The target was a DUF7674 domain-containing protein from Weeksellaceae.

Target sequence: MNYLQAVQEITEVVPDFENEVKNITIQNSYSIIRTFTDRIKNMIRQNDRNLLFRSLQKMDKIYTDGDPVLKNAIENTFICSLDNCTVFCSKEYRKMIFSHISDNLRNTYSRQIYSHGI

Starting binder: MKTLLDQYQEKFFKLKDQIKNEKSKEKFLELLRKLRNLAKSAGADGLFFYADELRGIVRVYRKQIEKQPN

Here is the predicted structure of the unmutated complex.
Amino acid sequence: MNYLQAVQEITEVVPDFENEVKNITIQNSYSIIRTFTDRIKNMIRQNDRNLLFRSLQKMDKIYTDGDPVLKNAIENTFICSLDNCTVFCSKEYRKMIFSHISDNLRNTYSRQIYSHGI
Amino acid sequence: MKTLLDQYQEKFFKLKDQIKNEKSKEKFLELLRKLRNLAKSAGADGLFFYADELRGIVRVYRKQIEKQPN
């Protein structure tokens, strides 16, 4: 899966996503994933759980089926932002969000946290 | 022992509870200013990602108050 195919996958859950990305000056794997990550941040802030969980599931599909550049974009944009996205969530809400993230993405997140570790 | 993050989380949740219970638009906007000031303090402490997240939350609340017809 390249970044153009990822736009189609994301548009299945965020219908206006394709139109939003048309306005991006430089389209690539990083700009696409950053835009989707920003939409997920807003879903978390708005407590839009149905859309949020479908979007997390789509992010996992893109990570699993994505080419190396897409996988790297997800790791360096989405995974790196998870603590920030959830820092002001209740403990219960944060646990629920993390329970809807795939084992692969959750393992990558844990490795990054331990790399900043004690 | 309370971390700096724990302190910002406690201040945030206190403001969130006040915002949830507030019915006056004027006082609601005052609480949003306090929340924006919390974001400014987080930035001054070097907590730039937390400052950005707090500003994002202020934007969500501001949009909610703008949707109210009264």

All structures were computer models, and every effect on binding was predicted from them rather than measured.

## Design 1: Y8F

Y8F removed the hydroxyl from a tyrosine on binder helix 1 that only grazed target F88. Predicted affinity was lower, so the starting binder remained the template, the best design so far and the basis for the next swap. The variant had no reliable binding pose, and the faint original contact did not explain the loss.

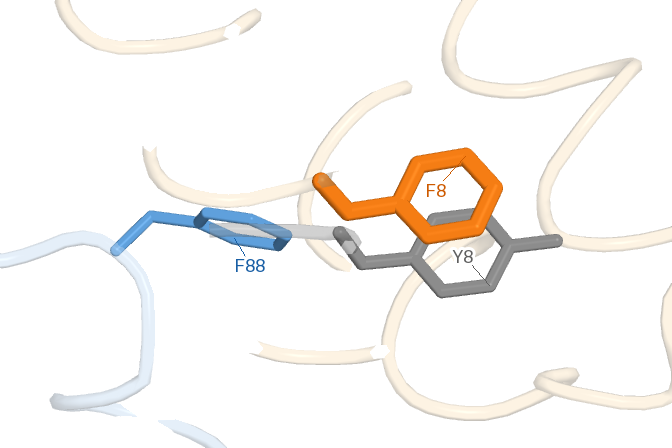
Y8F beside target F88, with the old side chain in gray, the new one in orange and the target in blue. Only one of the repeated predictions is pictured each time, with dashes for its possible hydrogen bonds; the text follows the consensus of the predictions, so the two can differ.

## Design 2: Y50V

On binder helix 3, Y50V replaced a ring that rested against target V87 and F88. The swap was predicted to destabilize the complex greatly and was dropped. No dependable pose emerged, but valine branches close to the backbone, which may have suited this helical site poorly.

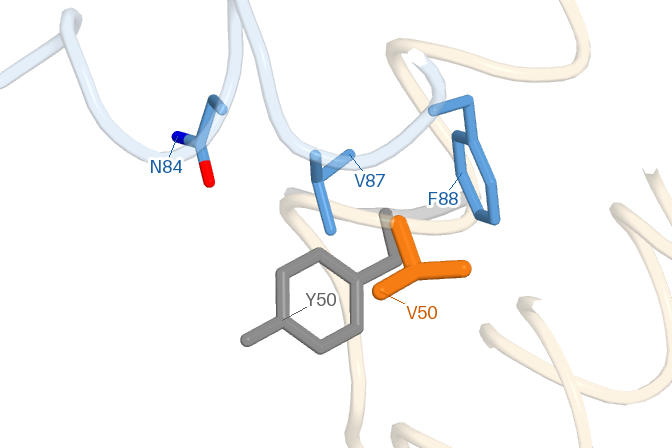
Y50V laid onto the template's pose, with target N84, V87 and F88.

## Design 3: I57Y

I57Y put an aromatic ring on helix 3, where isoleucine had touched target F88. Predicted affinity was much higher, and this design became the template. Tyrosine kept the F88 contact and also reached target R45. Its broad face probably served both neighbors, since aromatic rings pack well against other rings and against arginine.

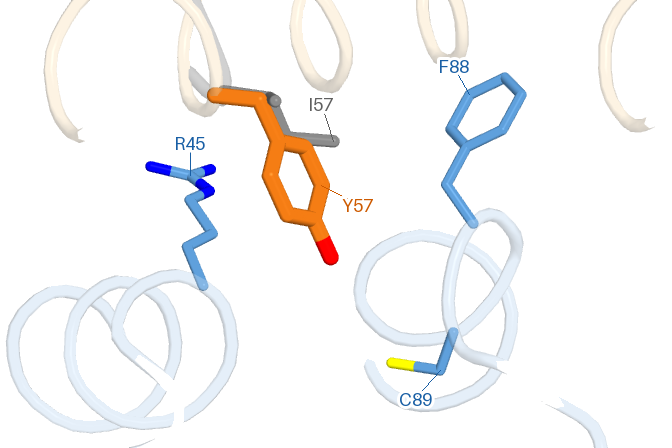
I57Y with target R45, F88 and C89.

## Design 4: F13Y

F13Y added a hydroxyl to the helix 1 ring that lay across target loop residues F88, C89 and S90. The design had lower predicted affinity and was set aside. Y13 made a hydrogen bond to the C89 backbone but lost the packing, apparently a poor exchange.

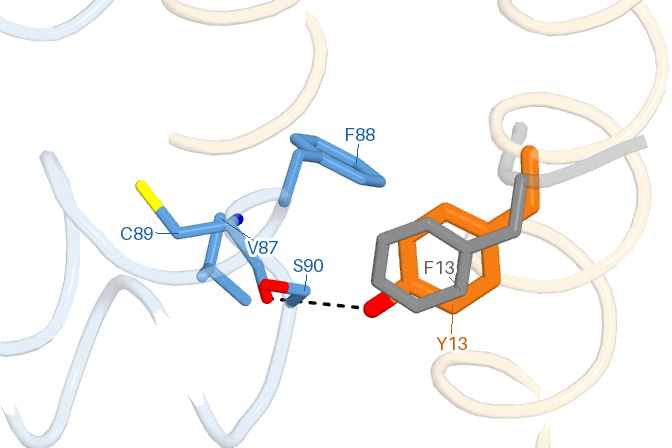
F13Y with target V87, F88, C89 and S90.

## Design 5: E53W

E53W replaced a helix 3 glutamate that formed a salt bridge with target R45 and touched C85 and F88. Predicted affinity fell far below the template's, so E53 stayed. The binder could not be placed with confidence. Tryptophan was probably too bulky here, and it offered no oxygen to pair with the arginine.

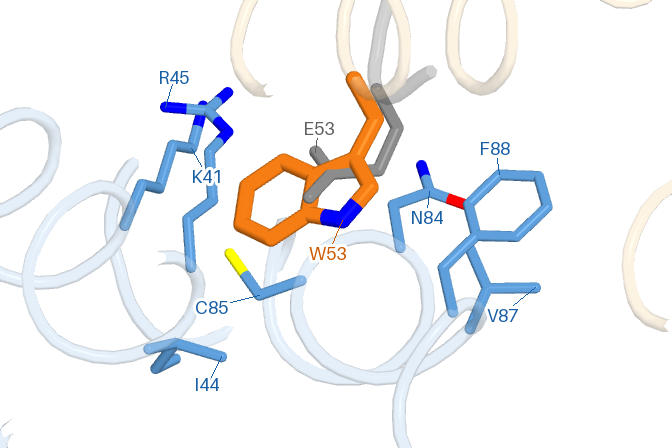
E53W among target residues including R45, C85 and F88.

## Design 6: F28K+F49A

F28K+F49A changed two binder phenylalanines: F28 on helix 2 had no consistent target contact, while F49 on helix 3 leaned on target N84. The pair was predicted to stabilize the complex, and both swaps joined I57Y in the template. K28 likewise found no steady partner, and A49 only brushed N84. The contacts did not explain the gain, and neither swap was tested alone.

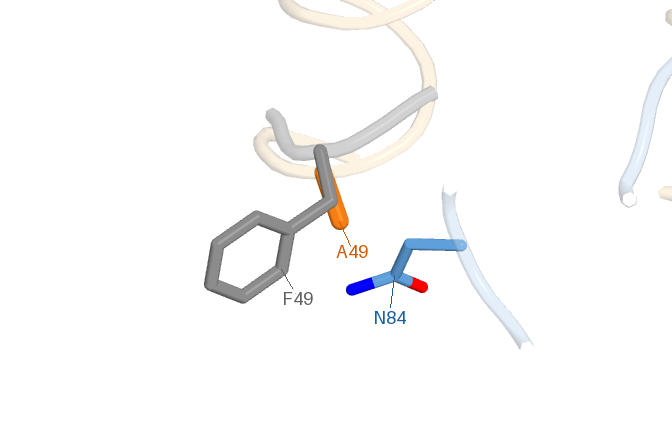
F49A beside target N84.

## Design 7: E53D

E53D shortened the binder's acidic side chain, which in this template paired with target R45 and touched C85, V87 and F88. Predicted affinity was much lower, and the swap was discarded. The model gave no trustworthy pose. Aspartate may have held its charge close to the target's backbone and nonpolar groups without reaching R45 well enough to compensate.

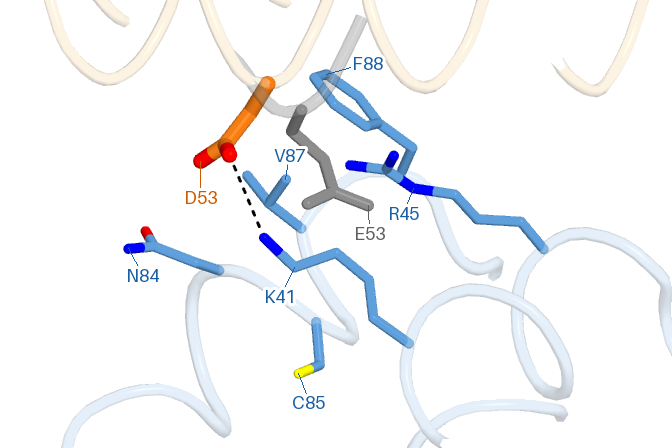
E53D with nearby target residues, including R45, C85, V87 and F88.

## Design 8: F13E

F13E exchanged the binder ring covering target F88, C89 and S90 for an acid. It was predicted to destabilize the complex severely, so F13 was retained. No convincing pose was found, plausibly because a carboxylate is costly to bury against a largely nonpolar patch.

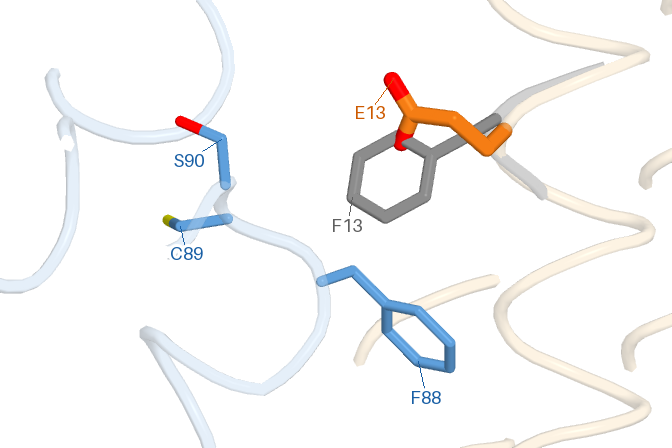
F13E overlaid on the template's pose, with target F88, C89 and S90.

## Design 9: Y50S

Y50S put a small polar residue in place of the binder tyrosine that contacted target V87 and F88. Predicted affinity was higher, and the swap was carried into the template. S50 still touched F88 but not V87, and binder Y8 lost its packing against F88. A small, unbranched residue may have let helix 3 settle more comfortably than tyrosine or valine did, although valine was tried on an earlier template.

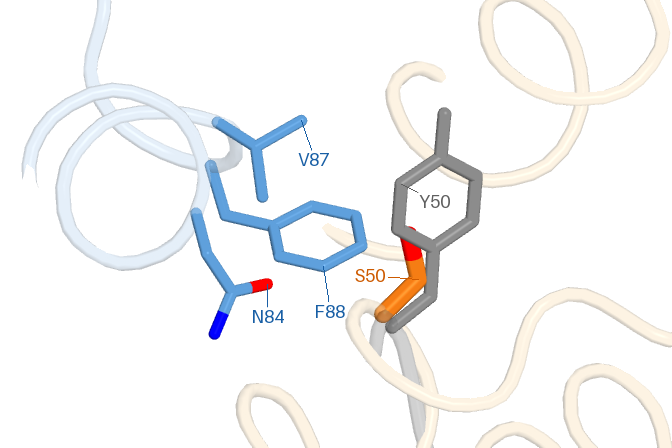
Y50S with target N84, V87 and F88.

## Design 10: Y57D

Y57D placed a short acid where the binder's tyrosine met target R45 and F88. Predicted affinity dropped sharply, and Y57 stayed. The binding pose was uncertain. Any attraction to R45 probably could not repay the loss of the ring and the cost of a charge beside F88.

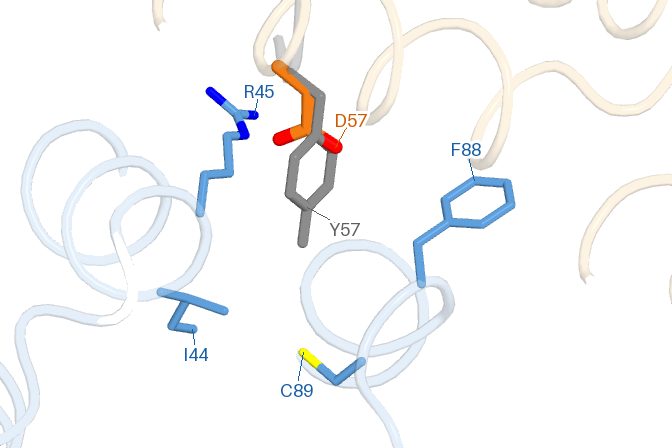
Y57D superimposed on the template's pose, with target I44, R45, F88 and C89.

## Design 11: F13H

F13H introduced a smaller, more polar ring at the binder position facing target F88, C89 and S90. Predicted affinity was about the same, and the template was kept. H13 touched all three residues only lightly. A flat ring of roughly phenylalanine's size seemed sufficient, even with looser packing.

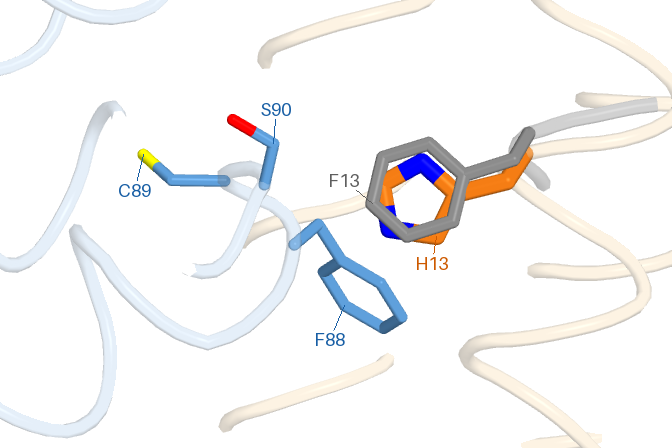
F13H with target F88, C89 and S90.

## Design 12: F12I+F13V

F12I+F13V replaced neighboring helix 1 rings with branched aliphatic side chains. Both rings had touched target F88, and F13 also reached C89 and S90. Together the swaps were predicted to destabilize the complex greatly, and neither was kept. The binder had no well-defined pose. Hydrophobicity alone seemed unable to replace the two rings, though the loss could not be assigned to either swap.

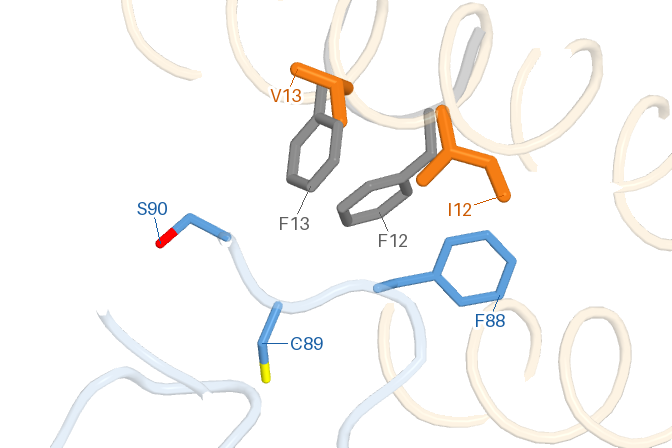
F12I+F13V laid onto the template's pose, with target F88, C89 and S90.

## Design 13: S50A

S50A removed the hydroxyl from the binder serine next to target F88. This left predicted affinity essentially unchanged, and the template retained serine. Alanine made the same contact, suggesting that small size mattered more here than hydrogen bonding.

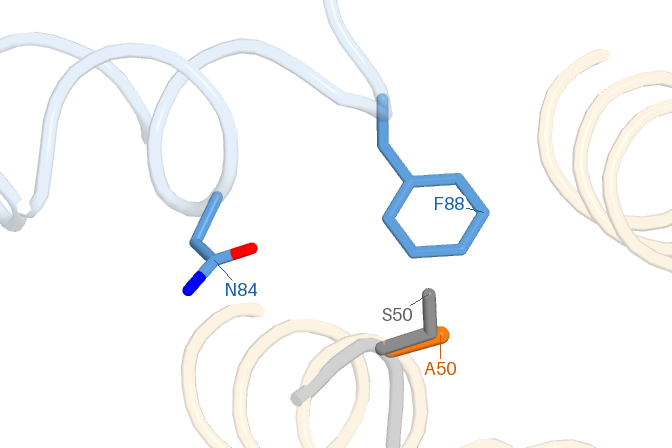
S50A with target N84 and F88.

## Design 14: Q9S

Q9S shortened a helix 1 glutamine that hydrogen-bonded to the backbone of target V87 and lay against F88. The design had far lower predicted affinity and was not taken forward. Serine still contacted F88, but the hydrogen bond was gone. It was probably too short to span the gap to the target loop's backbone.

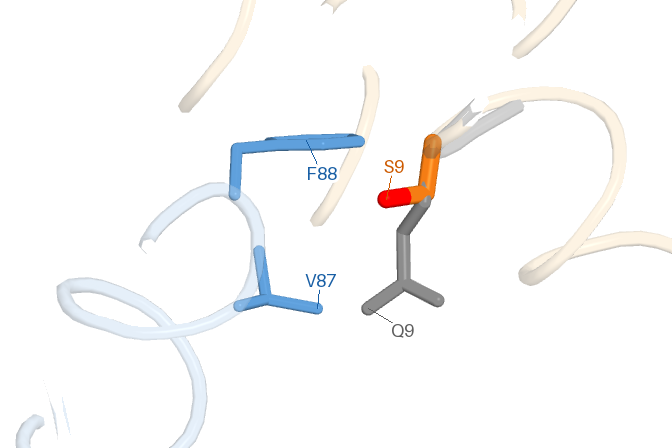
Q9S with target V87 and F88.

## Design 15: F13H+G56E

F13H+G56E changed both the binder ring over target F88, C89 and S90 and a helix 3 glycine that skimmed target R45. The combination was predicted to destabilize the complex strongly, leaving the template as it was.

E56 packed against R45 without a salt bridge, and H13 touched only C89. Binder E53 lost its contact with target C85, and binder R59 no longer sat near the like charge of R45. Because F13H alone had been neutral on this template, the loss pointed to G56E, at least alongside histidine. Its added bulk may have shifted the binder.

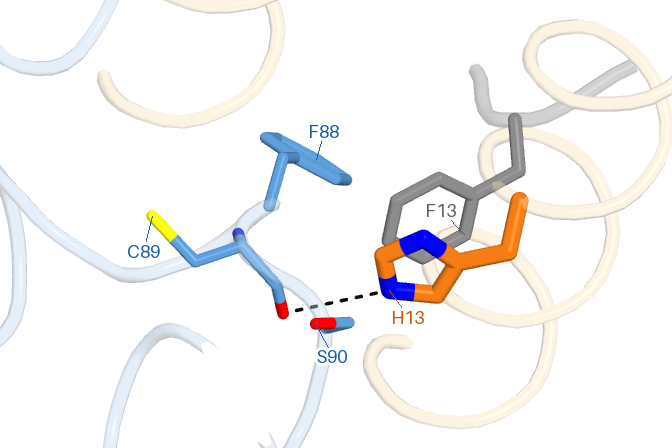
The F13H swap of this pair, with target F88, C89 and S90.

## Design 16: E53N

E53N substituted a neutral amide for the binder glutamate that paired with target R45 and touched C85 and F88. Predicted affinity stayed about level, and E53 remained in the template. N53 hydrogen-bonded to R45 and to the backbone of target N84, while packing against target K41 and F88. These bonds likely made up for the salt bridge. Unlike the similarly sized aspartate, asparagine can donate a hydrogen bond and has no charge to bury.

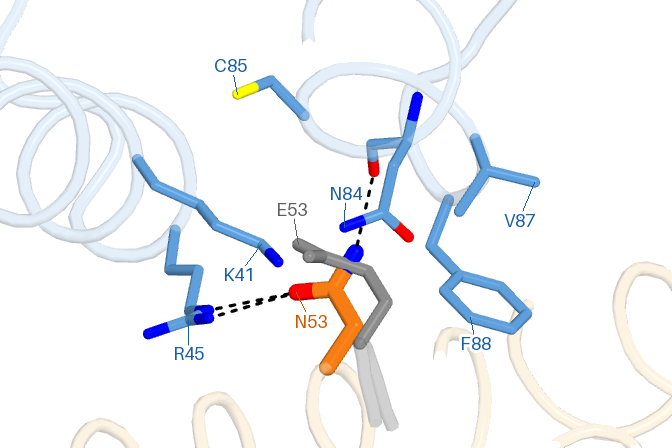
E53N among target residues including K41, R45, N84 and F88.

## Design 17: Y57K

Y57K traded the binder ring contacting target R45 and F88 for a flexible, positive side chain. Predicted affinity was much lower, so tyrosine was kept. K57 reached R45 but not F88. Elsewhere, binder A49 gained packing against target N84, while E53 lost it against target C85. Losing the F88 contact and bringing like charges together probably both contributed.

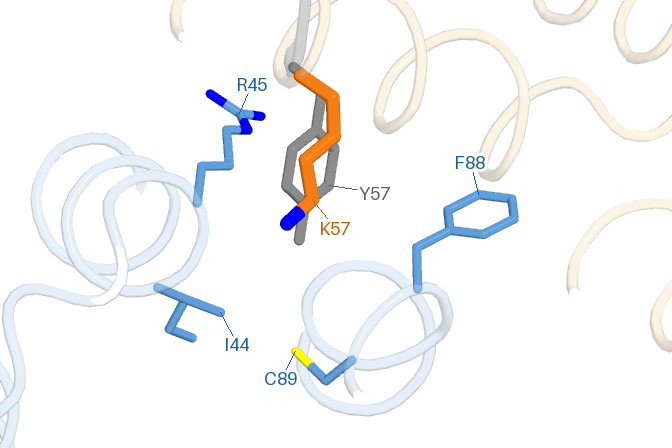
Y57K with target I44, R45, F88 and C89.

## Design 18: V60Y

V60Y enlarged a helix 3 residue that sat against R45 and Q46 on a target helix. The swap was predicted to destabilize the complex and was not adopted. Y60 kept only the Q46 contact, suggesting that the ring could not fit beside R45 as the compact valine had.

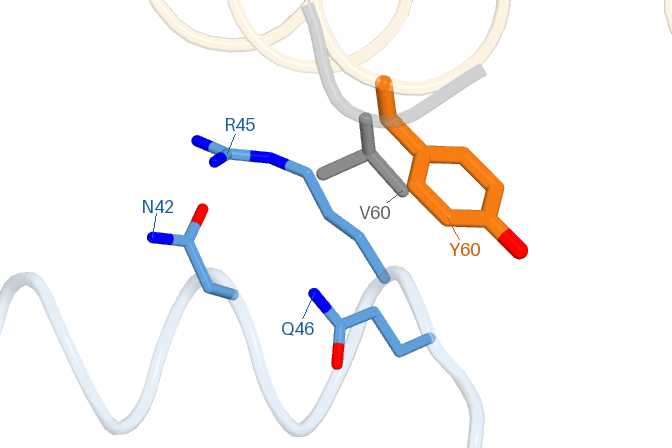
V60Y with target N42, R45 and Q46.

## What the target wants from a binder

The best overall was design 9, carrying F28K+F49A+Y50S+I57Y. It had a confidently modelled interface and much higher predicted affinity than the starting binder.

Final sequence: MKTLLDQYQEKFFKLKDQIKNEKSKEKKLELLRKLRNLAKSAGADGLFASADELRGYVRVYRKQIEKQPN

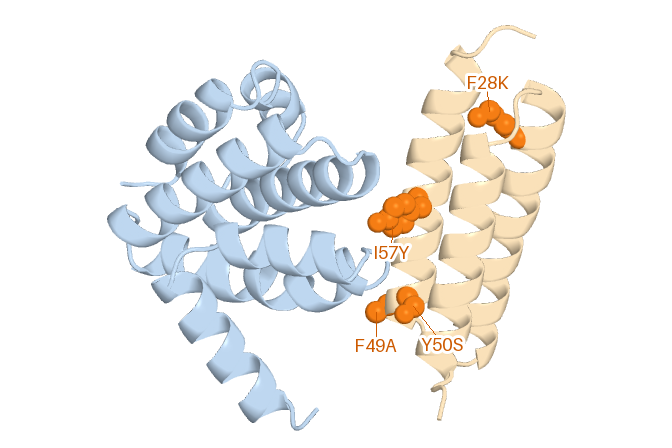
The final complex, with the target in pale blue, the binder in pale orange and side chains that differ from the start as orange spheres.

The predictions favored a binder that surrounded target F88 with two helices while also engaging target R45. On helix 1, they favored Q9 for its reach to the target V87 backbone, and rings at positions 12 and 13, although F12 was never changed alone. Position 13 accepted phenylalanine or histidine. Binder L5 and L54 packed against target V87 and F88, respectively, but were not varied.

On helix 3, the predictions favored tyrosine at 57 to span R45 and F88, serine or alanine at 50, glutamate or asparagine at 53 to bond with R45, and a compact valine at 60. The swaps they most strongly disfavored were an acid at 13, either charge at 57, serine at 9, valine at 50, tryptophan or aspartate at 53, and the pairs F12I+F13V and F13H+G56E. Phenylalanine at 8 and tyrosine at 13 or 60 carried smaller predicted costs.